# Substitutions in a nanobody against PTS sugar transporter subunit IIA

Target, bacterial PTS sugar transporter subunit IIA: MTLAEILNEDVIEVALKAKNKEEVLVEMVDLLKKGGKIKDKEEILRVVKSREELMSTAIGNGIAIPHGRSNCIDKVVAAFGKSEEGIEDFSSSDKKPVYLIFLLVVPEDNSGVNVKVLARISRLLKHNYFRELLIKTKTSQEVLSLIKKEEAKHL

Starting nanobody, numbered sequentially along the chain: EVQLQESGGGLVQAGGSLRLSCAASGSISDFDAMGWYRQAPGKQREVVAVIFFYGLTFYVDSVKGRFTISRDNAKNTVYLQMNSLKPEDTAVYYCNVVRAFGPGGEEWGKGTLVTVSS

The two are predicted to dock like this:
């Protein structure tokens, strides 16, 4: 399962309106709903918030990967969001604002599928050149094209 | 291919602690994620904890606040500190390493038995 198979333009937002972590999580879950990926927005928000409250999903370098597990979905769903102003209350270990947000929700099972998807997101975002390309995007189509190209280099 | 060797299992009283170790035969910097899974008798293997190369961690809900995953790149070793152990934590614990991309991207250890008595 590739990121290109999980994402489409309707779950990509290049100019998030959110100003803080709570608003980011709401806006990102709304993206999944708008994109037809989830039915129960409130349950998905609950599991994502619950995970974030235990330990921040900010991984440094301006990236956060909020995620959760839910019985309300039958396949992995994802959204991408970009904040132009940055979100400061994610409590990143490097104390930098978060600009790039990848939301991931996986079905509740023991297959380990979420481990590989999380590993792939993290690997792609490790490289500064790719983060810089994502920051410069102006449309959801540009984001999707960049992700497809970068993932294809590893396939 | 990397070989994984778990150690540190054993019998412990409820409320006690154990530290599991997983030594890799090669550099763990080659893997994008490393983790611990467990399998209780008659149950399916389940994820317990995972650490990613960026330091992001994942824990199953039943162990959050009690277990801590960590790694030592210099020793090519991943650890699971298990505190406040309960009888339901009884299982064979397996170490696992994952590559994000490429064929054959997952390796498993042989497992170590943890038994928690009441």

All structures and effects below were model-based predictions, untested by experiment.

Mutant 1. Phe52Asn, Phe53Tyr and Phe101Tyr together left predicted binding on par with the starting design, which remained the reference. In CDR2, Asn52 traded nonpolar contact with the target's Val115, Leu118 and Ala119 for a hydrogen bond to Ser122, while Tyr53 kept only the target's Lys126. In CDR3, Tyr101 gained a hydrogen bond to the target's Glu151. Polar gains may have offset lost packing.

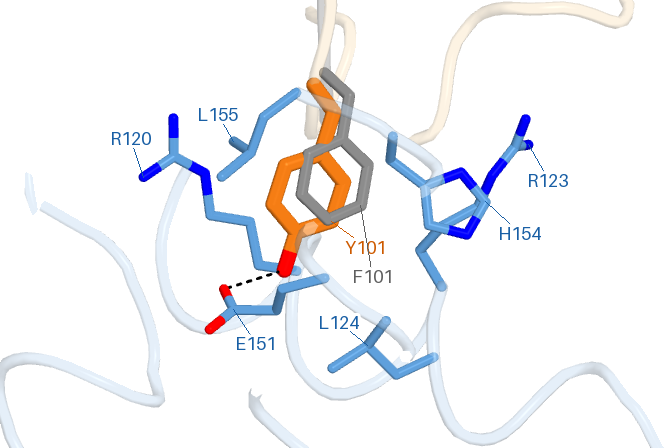
Phe101Tyr near the target's Arg120, Arg123 and Glu151, with the old side chain gray, the new one orange and target residues blue. In every panel, a dashed line is a polar contact in that particular model; only those that persist from model to model count as bonds in the text.

Mutant 2. Phe53Ile with Tyr54Ile seemed to help predicted binding greatly, and this became the reference. Both CDR2 isoleucines lay against the target's helical Ser122 and Lys126, with Ile54 also reaching its loop residue Ile59. Tyr54's hydrogen bonds to the target's Leu125 and Lys126 backbone disappeared. Compact, branched side chains may have fitted better than rings, although the contacts alone did not explain so large a gain.

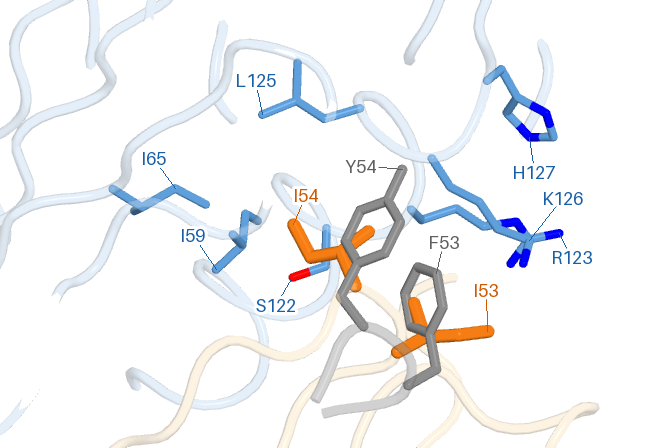
Tyr54Ile and Phe53Ile beside the target's Ile59, Ser122, Leu125 and Lys126.

Mutant 3. For Val98Leu with Ala100Gly in CDR3, the predicted call was enhanced binding, and both were carried forward. Leu98 grazed the target's Lys116 and Ala119, where valine had made no lasting contact. Gly100 gave up alanine's contacts with the target's Ala119 and Arg120. Framework Glu46 and Val47 gained hydrogen bonds to the target's Asn110, so the benefit may have been indirect.

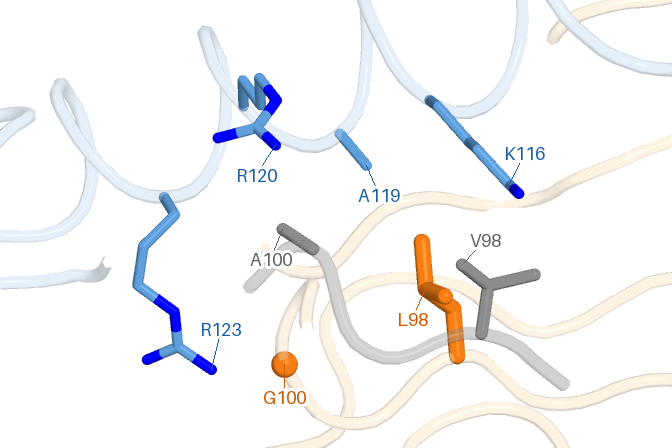
Ala100Gly and Val98Leu near the target's Lys116, Ala119 and Arg120.

Mutant 4. The Asp30Gly, Phe52Leu mutant was expected to bind much less tightly than the reference. Gly30 in CDR1 lost aspartate's salt bridge and backbone hydrogen bond to the target's Arg123. Leu52 kept the target's Leu118 and Ala119 but exchanged Val115 for Ser122, perhaps covering this nonpolar helix face less well. Either substitution could have contributed.

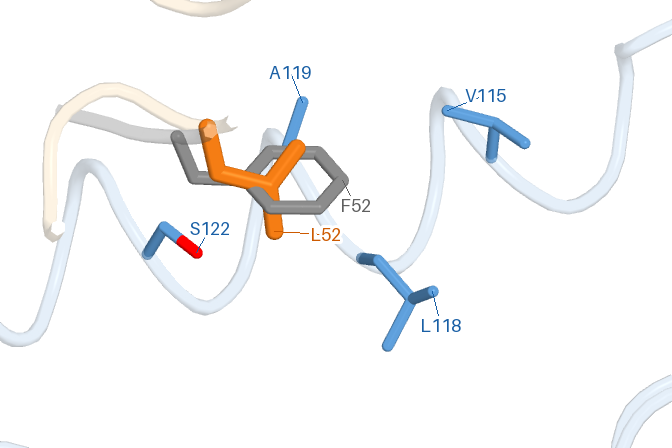
Phe52Leu beside the target's Val115, Leu118, Ala119 and Ser122.

Mutant 5. With Ala33Pro and Phe58Arg, modelled binding was far weaker than that of the reference. Pro33 in CDR1 rested on the target's Ala119, which alanine had only brushed. Arg58 in CDR2 hydrogen-bonded to the target's Asn114 but lost the ring's contacts with Arg69 and Leu118. A positive charge plausibly suited this partly nonpolar, arginine-flanked site poorly.

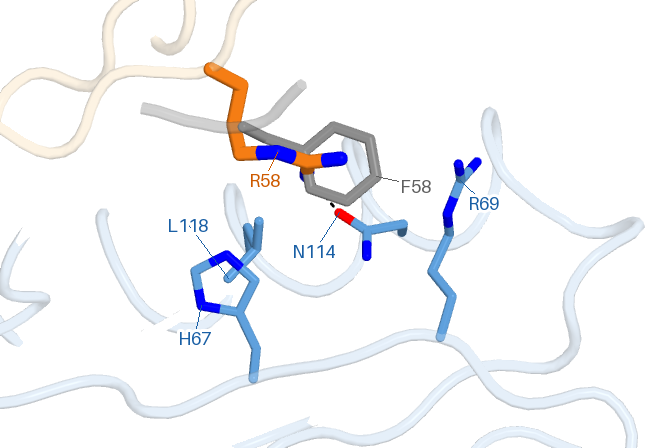
Phe58Arg among the target's His67, Arg69, Asn114 and Leu118.

Mutant 6. Phe52Pro, Ile54Phe and Phe101Tyr seemed to hurt predicted binding badly. The nanobody shifted on the target. Pro52 retained only the target's Ala119, Phe54 reached its Ile63 but left Leu125, and the binder's Ile53 came away from the helix. Tyr101's added contacts with the target's Glu151 and His154 apparently could not compensate for a disturbed CDR2.

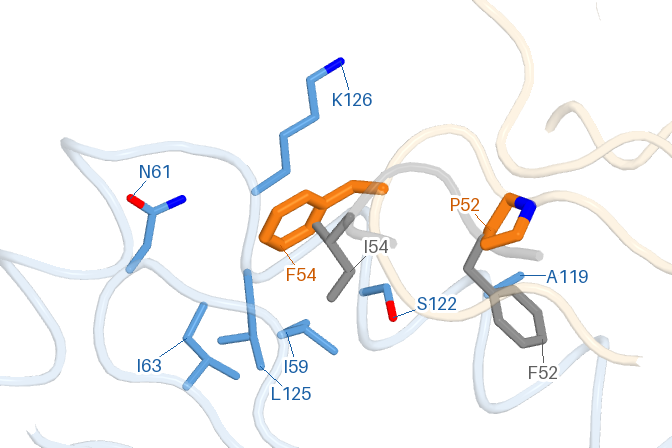
Ile54Phe and Phe52Pro near the target's Ile59, Ile63, Ala119 and Ser122.

Mutant 7. The prediction for Ile54Phe with Leu98Asn was sharply reduced binding. Asn98 skimmed the target's Lys116 and Ala119 much as leucine had. Phe54 lost the target's Leu125, and neighboring Ile53 again lost the target's Ser122 and Lys126, suggesting that the ring displaced the loop tip.

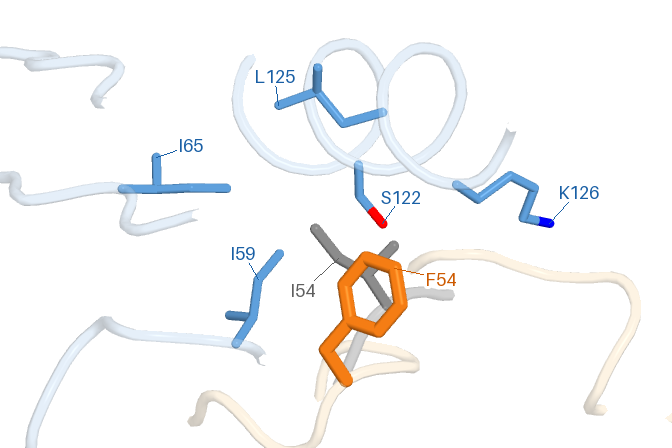
Ile54Phe beside the target's Ile59, Ser122, Leu125 and Lys126.

Mutant 8. Ile54Leu with Leu56Tyr was predicted to bind much less tightly than the reference. The binder's Leu54 kept isoleucine's partners. Tyr56 in CDR2 hydrogen-bonded to the target's Arg51 and His67 but lost leucine's contacts with its Thr57 and Ile65. The binder's Thr57 also lost its backbone hydrogen bond to the target's Arg51. The larger, polar ring may have crowded that site.

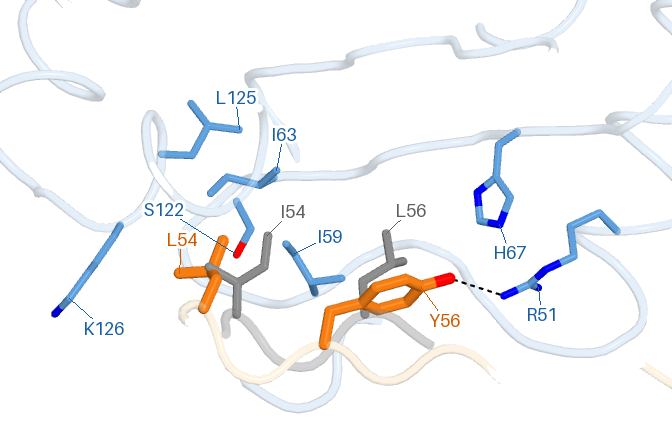
Ile54Leu and Leu56Tyr near the target's Arg51, Ile59, His67 and Ser122.

Mutant 9. Asp30Asn, Ile53Phe and Leu56Gly gave far weaker computed binding than the reference. The nanobody could not be placed reliably, so its new contacts were unknown. Glycine removed the side chain that had lain against the target's Thr57, Ile59 and Ile65, a plausible but unisolated cause.

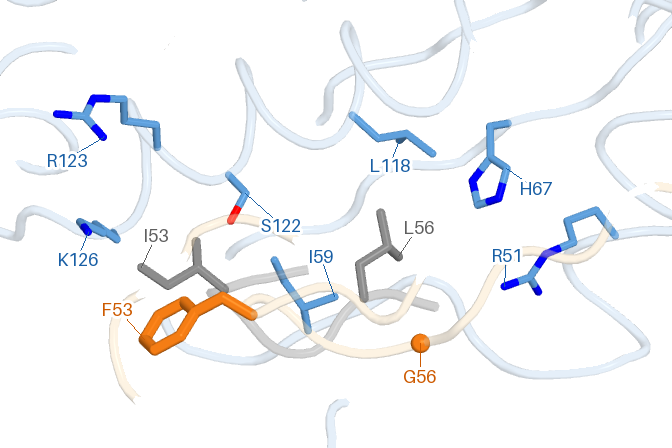
Leu56Gly and Ile53Phe with the target's Ile59, His67, Ser122 and Lys126.

Mutant 10. Asp30Asn, Phe31Tyr and Ile54Phe appeared very harmful to predicted binding. In CDR1, both Asn30 and Tyr31 lost touch with the target's Arg123. Phe54 kept isoleucine's partners, but the binder's Ile53 once more left the target's Ser122 and Lys126, consistent with a ring disturbing its neighbor.

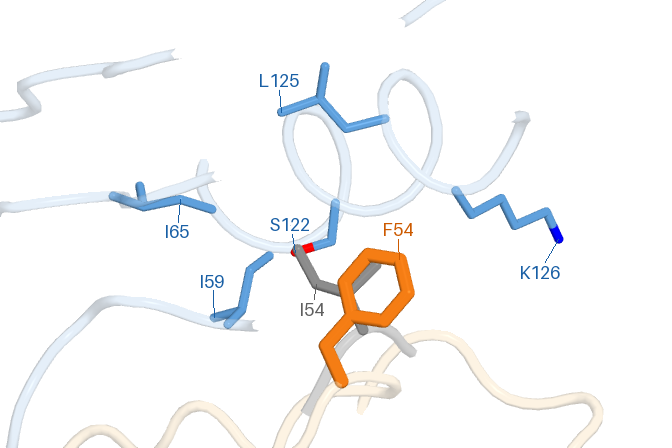
Ile54Phe near the target's Ile59, Ile65, Ser122 and Lys126.

Mutant 11. For Asp32Val with Ala33Asp, the predicted call was greatly reduced binding. The CDR1 salt bridge to the target's Arg123 moved from position 32 to 33, so keeping a bridge was not enough. The carboxylate now occupied a position that had faced the target's nonpolar Val115 and Ala119, where shedding water may have been costly.

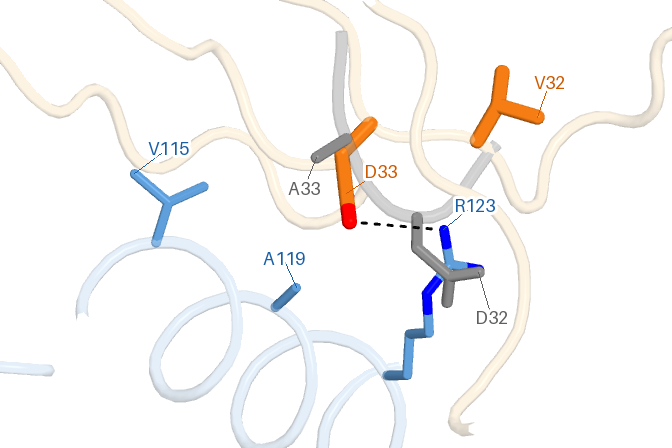
Ala33Asp and Asp32Val beside the target's Val115, Ala119 and Arg123.

Mutant 12. The Ile53Phe, Ile54Phe, Phe58Asn mutant was expected to bind less tightly than the reference. Phe53 touched only the target's Lys126, while Phe54 kept isoleucine's partners. Asn58 replaced packing against the target's Arg69, Asn114 and Leu118 with hydrogen bonds to Arg51 and His67, and framework Asp61 lost its salt bridge to the target's Arg69. The polar gains apparently fell short.

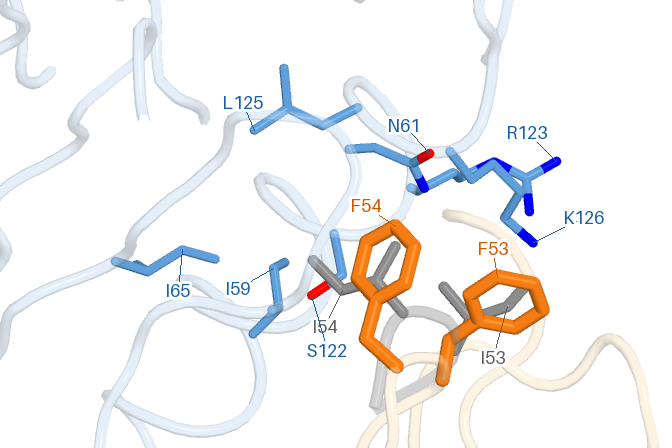
Ile54Phe and Ile53Phe near the target's Ile59, Ser122, Arg123 and Lys126.

Mutant 13. With Asp30Asn, Phe58Ile and Gly104Asp, modelled binding was stronger, and this became the reference. Ile58 stayed against the target's Leu118 and met His67 on a strand, while the binder's Leu56 also gained the target's Leu118. Asn30 surrendered the salt bridge to the target's Arg123, and position 104 in CDR3 made no persistent contact before or after. Closer nonpolar packing was a plausible explanation, though no substitution was isolated.

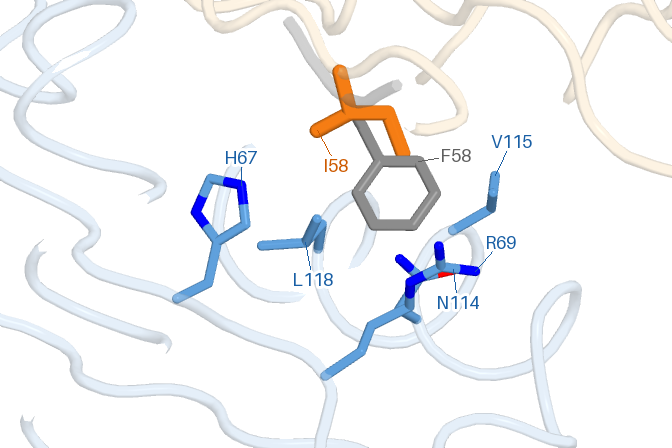
Phe58Ile among the target's His67, Arg69, Asn114 and Leu118.

Mutant 14. Ile54Thr with Leu56Trp seemed to hurt predicted binding, and neither was kept. Thr54 no longer reached the target's Ile59. Trp56 retained most of leucine's partners, but the binder's Ile58 lost the target's His67 and Leu118, and the binder's Thr57 lost its hydrogen bond to the target's Arg51. The bulky indole may have pushed these neighbors away.

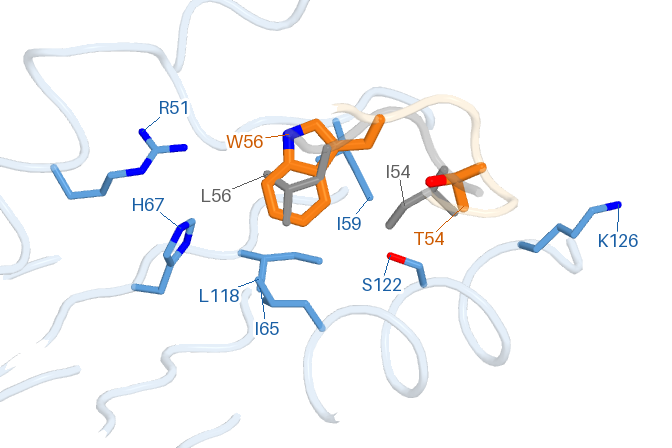
Leu56Trp and Ile54Thr near the target's Ile59, Ile65, His67 and Leu118.

Mutant 15. The prediction for Phe52Gly, Thr57Ile and Tyr59Lys was severely reduced binding, with no dependable placement of the nanobody. These CDR2 positions had engaged the target's Val115–Ala119 helix face, Arg51 and Met55, respectively. Removing both aromatic side chains probably cost substantial packing, but no new contacts could be read.

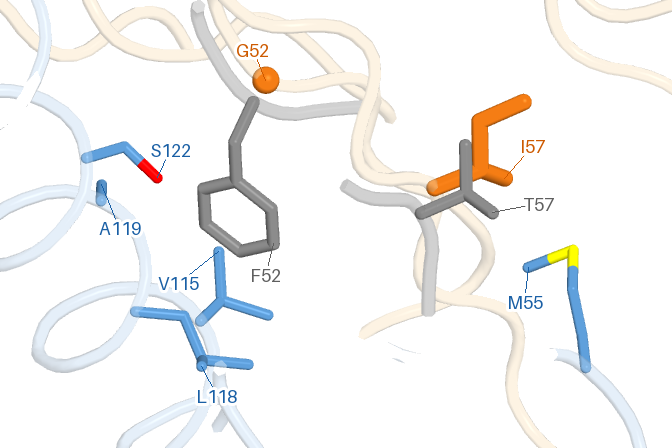
Phe52Gly and Thr57Ile with the target's Met55, Val115, Leu118 and Ala119.

The best design was mutant 13, with a confidently modelled interface and much stronger predicted binding than the start. It carried Asp30Asn, Phe53Ile, Tyr54Ile, Phe58Ile, Val98Leu, Ala100Gly and Gly104Asp.

Final sequence: EVQLQESGGGLVQAGGSLRLSCAASGSISNFDAMGWYRQAPGKQREVVAVIFIIGLTIYVDSVKGRFTISRDNAKNTVYLQMNSLKPEDTAVYYCNVLRGFGPDGEEWGKGTLVTVSS

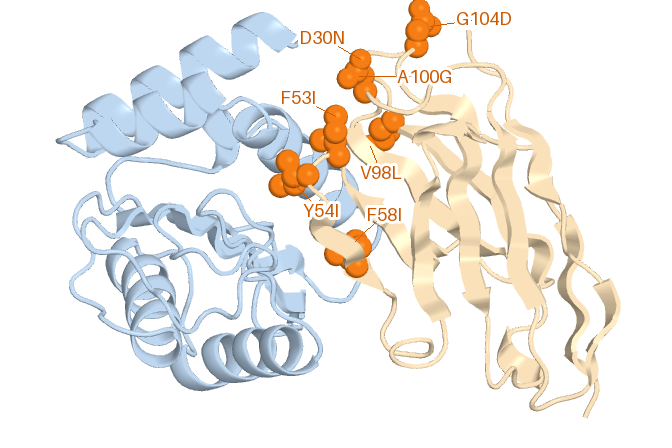
The final complex, with the target pale blue, the binder pale orange and side chains differing from the start as orange spheres.

Overall, the predictions favored a largely nonpolar CDR2. Phe52 covered the target's Val115, Leu118 and Ala119. Isoleucines at 53 and 54 met the target's Ser122 and Lys126, and Leu56 and Ile58 lay against its His67 and Leu118. Around this core, the binder's Asp32, Asp61 and Glu106 paired with the target's Arg123, Arg69 and Lys116, respectively. In CDR3, Leu98 met the target's Lys116 and Phe101 lay along its Arg120 and Arg123.

The predictions disfavored mutants that put rings back at 53 or 54, rings or glycine at 56, polar side chains at 58, or proline or aspartate at 33. Leucine, proline and glycine at 52 also accompanied losses, although asparagine was tolerated in one combination. Because substitutions always came in groups, these preferences remained inferences, pointing toward compact hydrophobic side chains at 53, 54, 56 and 58 rather than added bulk or extra hydrogen bonds.